Engineering a minibinder against a Vibrio response regulator

The target was a response regulator from Vibrio, or possibly one domain of it, with the sequence: MSPSFKCLIVDAFPIVRSRLRDTLETLPSVEQVTEAGKIEQALDILKRQSVDLLTLDIKIGNSNGFELLRRARAHGFAGKVLFISSEDYSTYSQLAKESSANGYISKSEEESLIKDAIQSILKGYSLFKLDSHIAHSKQMPLSEREQVVFDYLVQGYSNKQISELLSLSAKTISTYKSRILDKHNASSIIELMNYQSHKPSVPSQYTQIAL

The starting design was a minibinder of 66 residues: MKYHVTGPFKLRDGGLLVMEPDIDVREIRPHRRENGTLGILLIDDDGEEWPIPSRVVAYEIIEIPD

The two are predicted to dock like this:
């Protein structure tokens, strides 16, 4: 008989948590679903109750999901981990695997595929898509922190905005920016944005100066 | 007869999937998924069912002699 699973959803956005709760509650093997909007809430829950599946975003407000996972493991969490994020598969899937998660999926996937992935992970599968282009890279891949900074840079965020979002000094962001540009053989953020093949939305509150 | 089902597993949209565990399987049968599509169900020596995830389109099966 299948065991009953207790799940914790960690995502900053209530609408995302509500969607994931609905999906999880369609699974007969899921006994309990708990939610957290911030990593400190999630860590408190993990200390107080058993959790068999942790779903988490890479970016959780001003924190990152890799930090949450590392701290949870350090405090004895041994459950399954599924990253569910809007970030790119080809980059973060490998990082999630290296961080000892059990899988990585996109928030943009159809509900039936998200459900299938959750069922597979609970059964004991690990699910990581690897980009064959990454396997041919001659340069060191971006670190977890560098990758998060890269994602903000190509979305058009300024060094100051990134500094505030990640609670890092502007000098630290400038150092990461230099490393990212070097690893891409790029001399400017515009070249990085062209390298991406799409233009992300920029939060209007920070970058909308054309009043 | 026994089978060992292993990767690399290929995805419908390209790329490769790393799936664990590798599974020793006694029986392989088709099954109808909840969404109506045809899938593959692996059955291990204990009778546990392991549906291959729907995003997987290719994998390898190694026959293990009895």
């Amino acid at each position: 008989m299948s065991p009953s699973f207790k799940c914790l959803i960690v995502d900053a956005f209530p609408i995302v948590r509500s969607r994931l709760r609905d999906t999880l509650e369609t699974l007969p093997s899921v006994e309990q679903v708990t939610e957290a909007g911030k990593i400190e809430q999630a860590l408190d829950i993990l200390k107080r109750q058993s959790v068999d599946l942790l779903t988490l975003d890479i970016k959780i407000g001003n924190s990152n999901g890799f930090e949450l996972l590392r701290r949870a493991r350090a405090h004895g969490f041994a459950g399954k981990v599924l990253f569910i994020s809007s970030e790119d598969y080809s980059t973060y899937s490998q990082l999630a695997k290296e961080s000892s998660a059990n899988g990585y999926i996109s928030k943009s996937e159809e509900e039936s595929l998200i459900k299938d992935a959750i069922q597979s992970i609970l059964k004991g599968y690990s699910l990581f898509k690897l980009d064959s282009h990454i396997a041919h890279s001659k340069q060191m891949p971006l670190s977890e922190r560098e990758q998060v900074v890269f994602d903000y840079l190509v979305q058009g965020y300024s060094n100051k905005q990134i500094s505030e979002l990640l609670s890092l000094s502007a000098k630290t962001i400038s150092t990461y920016k230099s490393r990212i540009l070097d690893k891409h053989n790029a001399s400017s953020i515009i070249e990085l944005m062209n390298y991406q093949s799409h233009k992300p939305s920029v939060p209007s509150q920070y970058t909308q100066i054309a009043l | 007869m026994k089978y060992h089902v292993t990767g690399p597993f290929k995805l419908r949209d390209g790329g490769l999937l790393v799936m664990e565990p590798d599974i020793d399987v006694r029986e392989i049968r088709p099954h109808r998924r909840e969404n109506g599509t045809l899938g593959i169900l692996l059955i291990d020596d204990d009778g546990e069912e392991w549906p291959i995830p729907s995003r997987v389109v290719a994998y390898e099966i190694i026959e293990i002699p009895d």

The site on the target combined helices, strands and loops. It included a helical stretch from Ser112 to Lys123, a turn at Gly124 and Tyr125, and a strand from Ser126 to Lys129 leading into Leu130. A nearby loop carried Ser108, Glu109 and Glu110. The starting design, which served as the first working design, could not be placed on the target with any certainty. The structures and binding effects described here, however plausible, were computed and not measured.

1. Adding M19Q+P21T to the binder was predicted to make binding weaker. Both mutations put polar side chains in place of nonpolar ones in the binder's second strand. Neither the starting design nor the variant had a dependable position on the target, so no particular contact could be blamed. The variant was discarded.

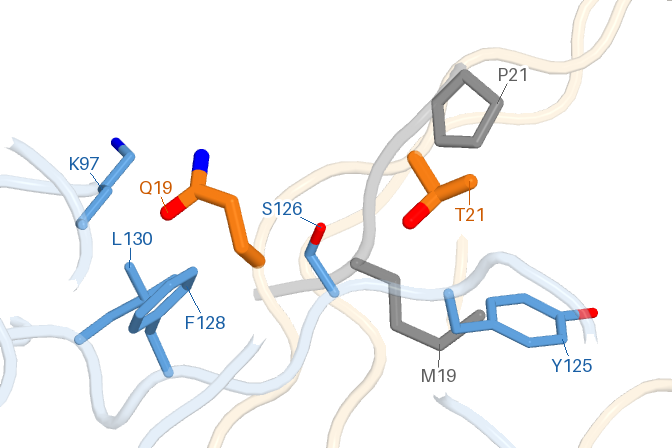
M19Q+P21T near target Tyr125, Ser126 and Phe128, with the old binder laid onto the new pose, old side chains in gray, new ones in orange and target residues in blue. Dashes in these pictures mark polar contacts in a single prediction; the text goes by what most predictions agree on, which may be fewer bonds.

2. With P51S+P53Y applied, predicted binding to the target was reduced. The binder lost a proline from its fourth strand and another from the following loop. Replacing proline generally frees the backbone, but without a reliable model of the complex the cause remained unknown. Both prolines stayed in the working design.

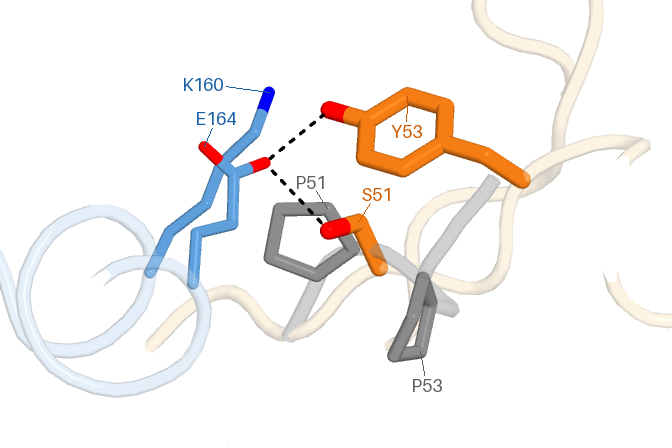
P51S+P53Y with target Lys160 and Glu164, the old binder laid onto the new pose.

3. The R32E+E34P+W50Y substitutions reduced the computed affinity for the target. They reversed a charge in the binder's second strand, put proline in a loop and made an aromatic side chain in the fourth strand smaller. No definite binding mode emerged to distinguish their effects, and the variant was set aside.

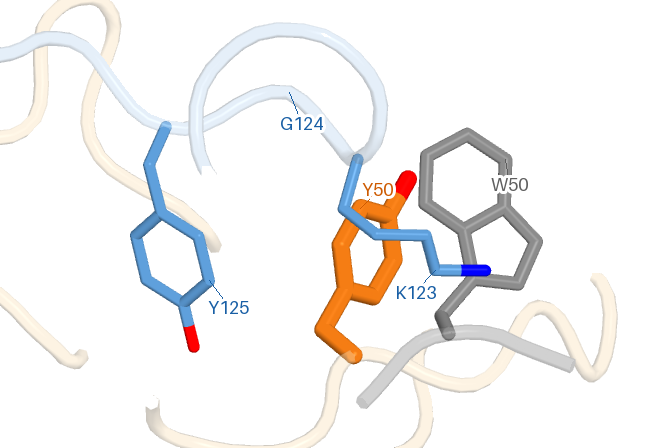
W50Y with target Lys123, Gly124 and Tyr125.

4. Adding E20V+R55A was expected to weaken binding. Small nonpolar groups replaced an acid in the binder's second strand and a base in a loop, removing side chains capable of forming salt bridges. Whether that mattered could not be seen, since the binder's placement was uncertain before and after. Neither mutation was kept.

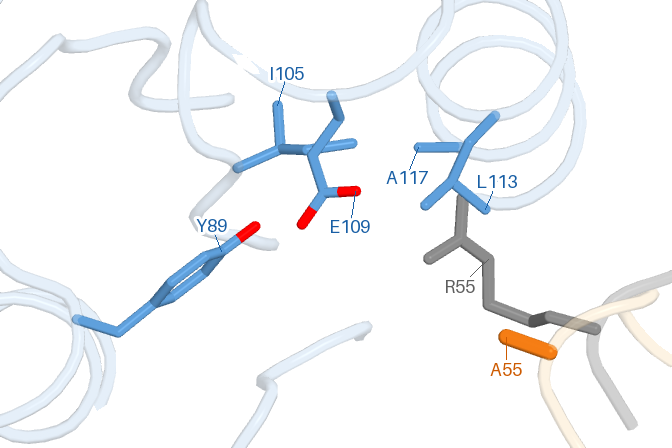
R55A with target Tyr89, Glu109, Leu113 and Ala117.

5. With E34P+W50Y applied, modelled binding was reduced. This was variant 3 without its charge reversal, so R32E was not needed for a loss. The complex remained poorly defined, and the binder's new loop proline could not be judged apart from its new tyrosine. The working design was unchanged.

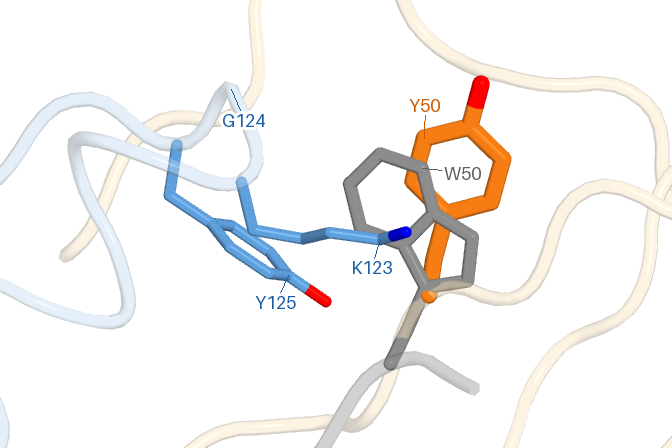
W50Y beside target residues Lys123 to Tyr125.

6. The L16E+P53T substitutions lowered the predicted affinity. A hydrophobic residue in the binder's second strand became acidic, and a loop proline became a small polar residue. There were no trustworthy contacts from which to explain the result, and the pair was dropped.

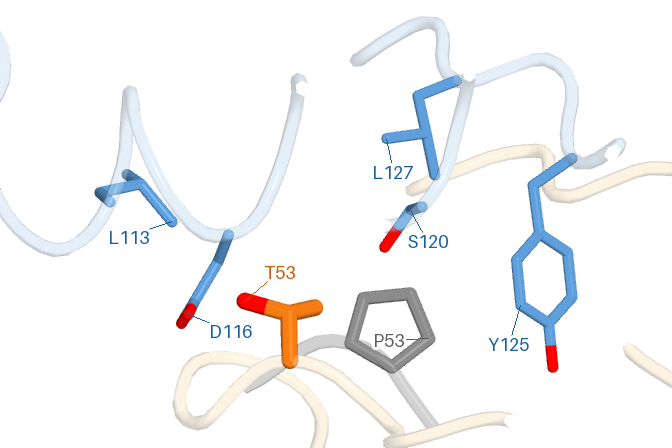
P53T with target Leu113, Asp116, Ser120 and Tyr125.

7. Adding G15N+P51L+P53F was predicted to loosen binding. The binder exchanged a flexible glycine in its second strand for asparagine, and two prolines for larger hydrophobic residues. The added nonpolar surface did not settle it into a definite position, and the starting sequence remained the working design.

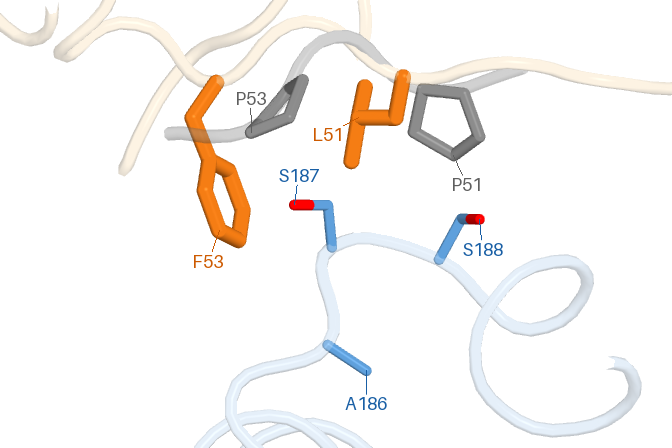
P51L+P53F with target Ala186, Ser187 and Ser188, the old binder laid onto the new pose.

8. With G7M+P8Y applied, predicted binding was enhanced, and the binder took up a well-defined position. Both mutations lay in its first strand. Met7 rested against target Tyr125, whereas Tyr8 made no consistent contact with the target. A flexible, nonpolar methionine suits an aromatic ring, and glycine had no side chain to offer, so this packing was a plausible source of the gain. Removing proline may also have made the strand more regular, however, and the two effects were not separated. The variant became the working design.

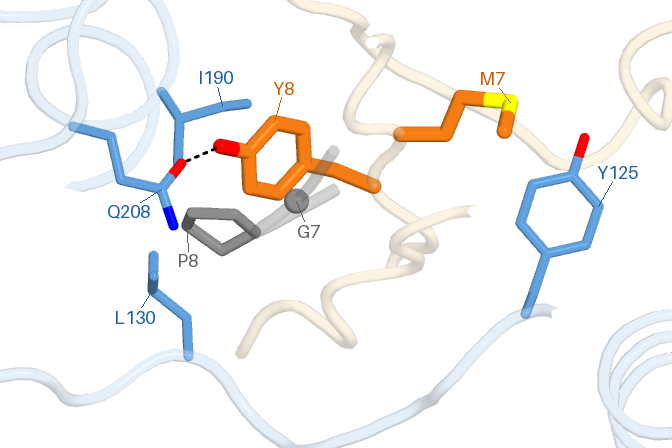
G7M+P8Y with target Tyr125, Leu130, Ile190 and Gln208, the old binder laid onto the new pose.

9. The L38F+I61V substitutions were roughly neutral with respect to computed affinity. Position 38, in the binder's third strand, had no lasting contact with the target as either leucine or phenylalanine. In the fifth strand, Ile61 had touched target Leu211, while the shorter valine did not, and the binder shifted. That contact therefore appeared dispensable. The working design was retained.

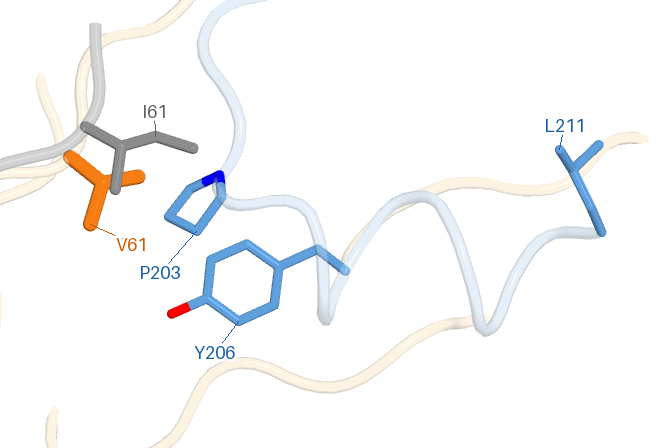
I61V with target Pro203, Tyr206 and Leu211.

10. Adding L17K+E60I was expected to make binding much weaker. Leu17, in the binder's second strand, had packed against target Leu127 and Phe128, while Glu60, in the fifth, had only grazed target Ile209. The variant no longer had a reliable placement. The likelier cause was the lysine, since burying a charge against nonpolar residues is costly, although E60I could not be excluded. Both mutations were rejected.

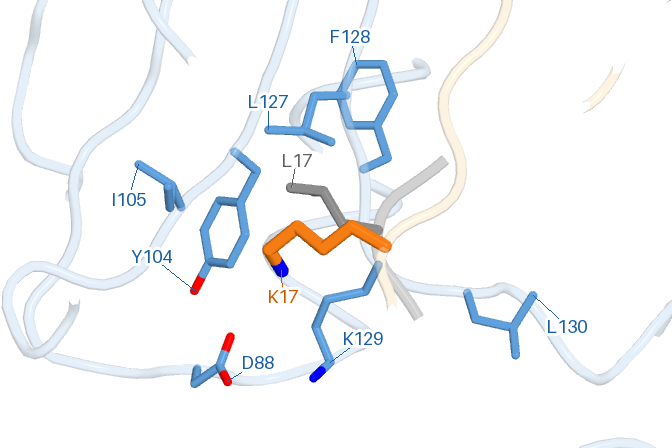
L17K with target Tyr104, Ile105, Leu127 and Phe128.

11. With P21K+P53L applied, modelled binding was greatly enhanced. In the binder's second strand, Pro21 had contacted target Tyr125, and the longer lysine lay against Gly124 as well. In the loop, Pro53 had scarcely reached target Asp116, whereas leucine packed against it. The binder also moved. Its Leu17 gained contact with target Leu113, its Met19 left target Ser120 and Tyr125 for Ala117, and its Asp22 lost a backbone hydrogen bond to target Gly124. A closer fit to the helix and turn may have outweighed those losses. Tyrosine, threonine and phenylalanine at position 53 had appeared in poorer variants, but with other companion mutations and a different background, so they did not establish a specific need for leucine. The pair entered the working design.

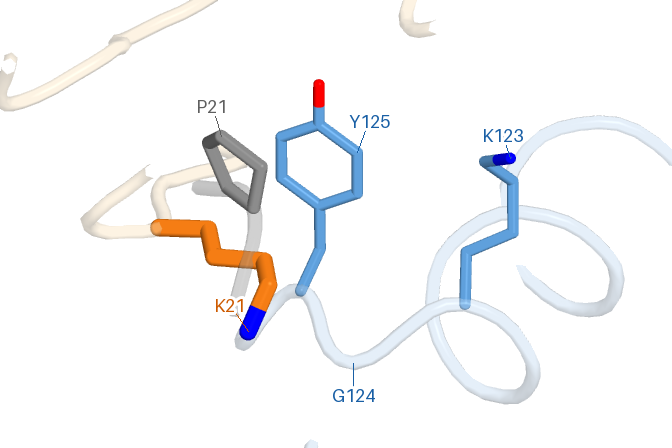
P21K with target Lys123, Gly124 and Tyr125.

12. The R12K+W50Y+V56A substitutions enhanced the predicted affinity. In a binder loop, Lys12 preserved arginine's salt bridge to target Glu110, its hydrogen bond to the Ser108 backbone and the bond from its own backbone to Glu109. Its packing extended from Ser108 and Glu109 to include Glu110. Binder Tyr50 lay against target Lys123 and Tyr125 as tryptophan had, loop position 56 remained without a stable target contact, and binder Leu17 lost touch with target Leu113. Lysine may have fitted the acidic loop more closely, but no mutation was tested alone. W50Y, present in variants 3 and 5, was at least tolerated here. All three were carried forward.

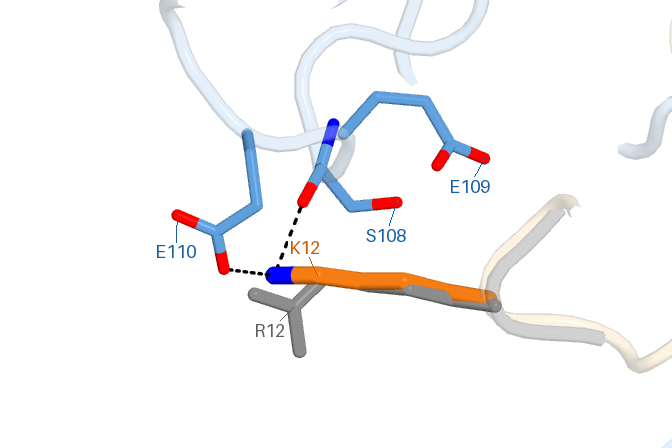
R12K with target Ser108, Glu109 and Glu110, the old binder laid onto the new pose.

13. Adding K12H+G14Q+L17V was predicted to weaken binding sharply. Binder His12 formed hydrogen bonds with target Ser108 and Glu109 but lacked lysine's packing and its salt bridge to Glu110. In the second strand, Gln14 brushed target Ser197 and Lys199 where glycine had made no regular contact, and Val17 still met target Leu127 and Phe128. The binder shifted, and its Asp13 lost a salt bridge to target Lys129. Histidine, being shorter and mostly uncharged, probably suited the acidic loop poorly, though the smaller valine could also have contributed. The variant was discarded.

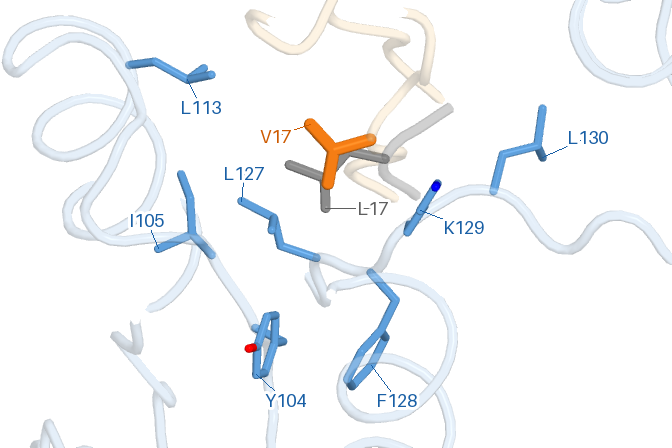
L17V with target Leu113, Leu127, Phe128 and Lys129.

14. With K12R+K21P applied, computed binding was greatly reduced. Both mutations restored starting residues. Binder Arg12 kept the salt bridge to target Glu110 but no longer packed against it. Lys21 had by now spanned target Lys123, Gly124 and Tyr125, of which proline reached only Tyr125. As the binder moved, its Leu17 regained target Leu113 and its Asp22 regained Gly124. However, its Glu49 backbone lost a hydrogen bond to target Lys123, and its Arg55 stopped packing against Ser112 and Leu113. The result supported the two lysines as a pair without showing which mattered more, and both stayed.

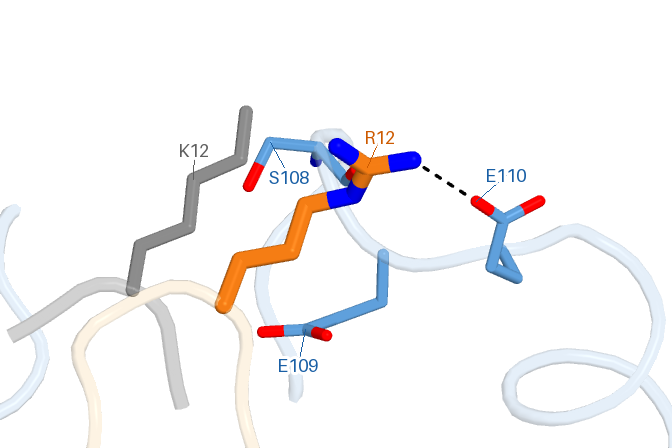
K12R with target Ser108, Glu109 and Glu110, the old binder laid onto the new pose.

15. The T6A+H31L+I40P substitutions left the predicted affinity about the same. These positions, in the binder's first, second and third strands, had no persistent target contacts before or after, which probably explained the tolerance despite a shift in the binder's placement. Proline often disrupts a strand, so the result was no assurance of stable folding. None of the mutations was adopted.

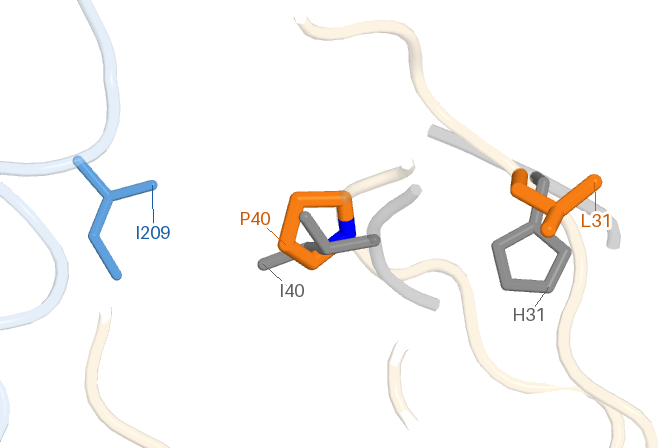
H31L+I40P with target Ile209.

16. Adding G15A+L16M+L17N was expected to make binding far weaker. All three lay in the binder's second strand. Ala15, like glycine, hardly touched target Lys129, and Met16 kept leucine's packing and backbone hydrogen bond with target Leu130. Asn17 retained contact with target Leu127 and bonded to the Lys129 backbone, but lost Phe128. The binder shifted, bringing its Met19 against target Ser120, while its Leu11 and Asp13 lost their packing and salt bridge, respectively, with target Lys129. The new hydrogen bond apparently could not replace leucine's hydrophobic fit, although the other mutations may have shared the blame. The working design stood.

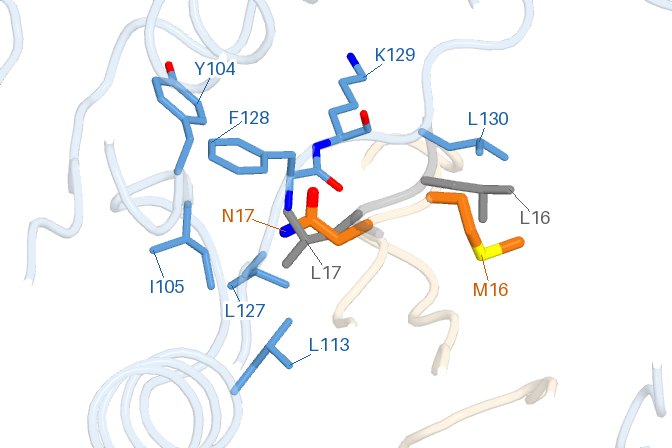
L16M+L17N with target Leu127, Phe128, Lys129 and Leu130.

17. With E20A+E60M+E63D applied, modelled binding was approximately maintained. In the binder's second strand, Ala20 kept the backbone pairing with target Ser126 and made a further hydrogen bond to it through its own backbone, so the glutamate side chain seemed unnecessary. In the fifth strand, Met60 reached target Phe150 and Ile189 where glutamate had held no contact. Position 63 traded a glancing touch on target Ser204 for one on Ser187 and Ser188 as the binder shifted. The contacts did not explain why the added packing brought no clear gain, and the variant was not kept.

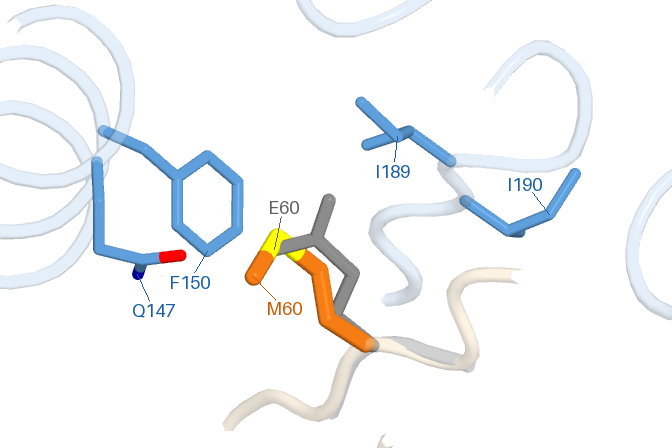
E60M with target Gln147, Phe150, Ile189 and Ile190, the old binder laid onto the new pose.

The best design overall was variant 12, which carried G7M+P8Y+R12K+P21K+W50Y+P53L+V56A. It had a confidently modelled interface and was predicted to bind far better than the starting design.

Its sequence was: MKYHVTMYFKLKDGGLLVMEKDIDVREIRPHRRENGTLGILLIDDDGEEYPILSRAVAYEIIEIPD

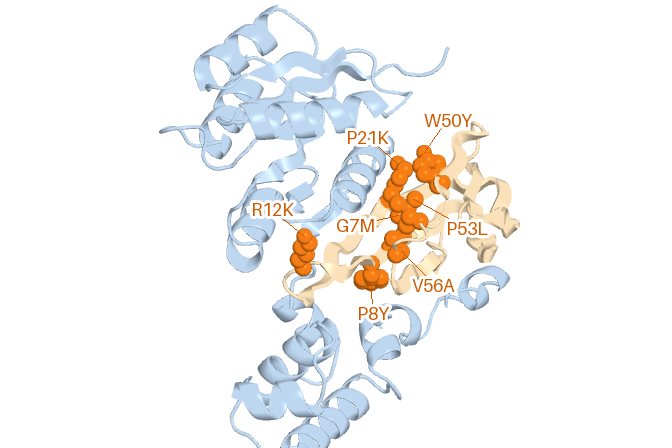
The whole final complex, with the target in pale blue, the binder in pale orange and side chains that differ from the start as orange spheres.

The predictions favored a binder whose second strand paired with the target, the backbones of binder residues 16, 18 and 20 bonding to target Leu130, Phe128 and Ser126. Nonpolar side chains surrounded this pairing. Binder Leu17 met target Leu127 and Phe128, Met19 lay between the target's helix and strand, Met7 met target Tyr125, Phe9 met Leu113, and Leu11 reached Tyr89, Glu109 and Lys129. Binder Lys21 and Tyr50 covered the target's turn, and Leu53 rested against its helix. Complementary charges completed the interface, with binder Lys12, Asp13, Glu48 and Arg55 paired to target Glu110, Lys129, Lys123 and Asp116, respectively.

The predictions disfavored variants that made binder position 17 charged, polar or smaller, or that gave up lysine at position 12, with or without a return to proline at 21. Mutations away from the interface or at its fringe brought little. Because every variant combined mutations, these preferences remained inferences, but together they favored preserving the strand pairing, the hydrophobic packing beside it and the salt bridges around it.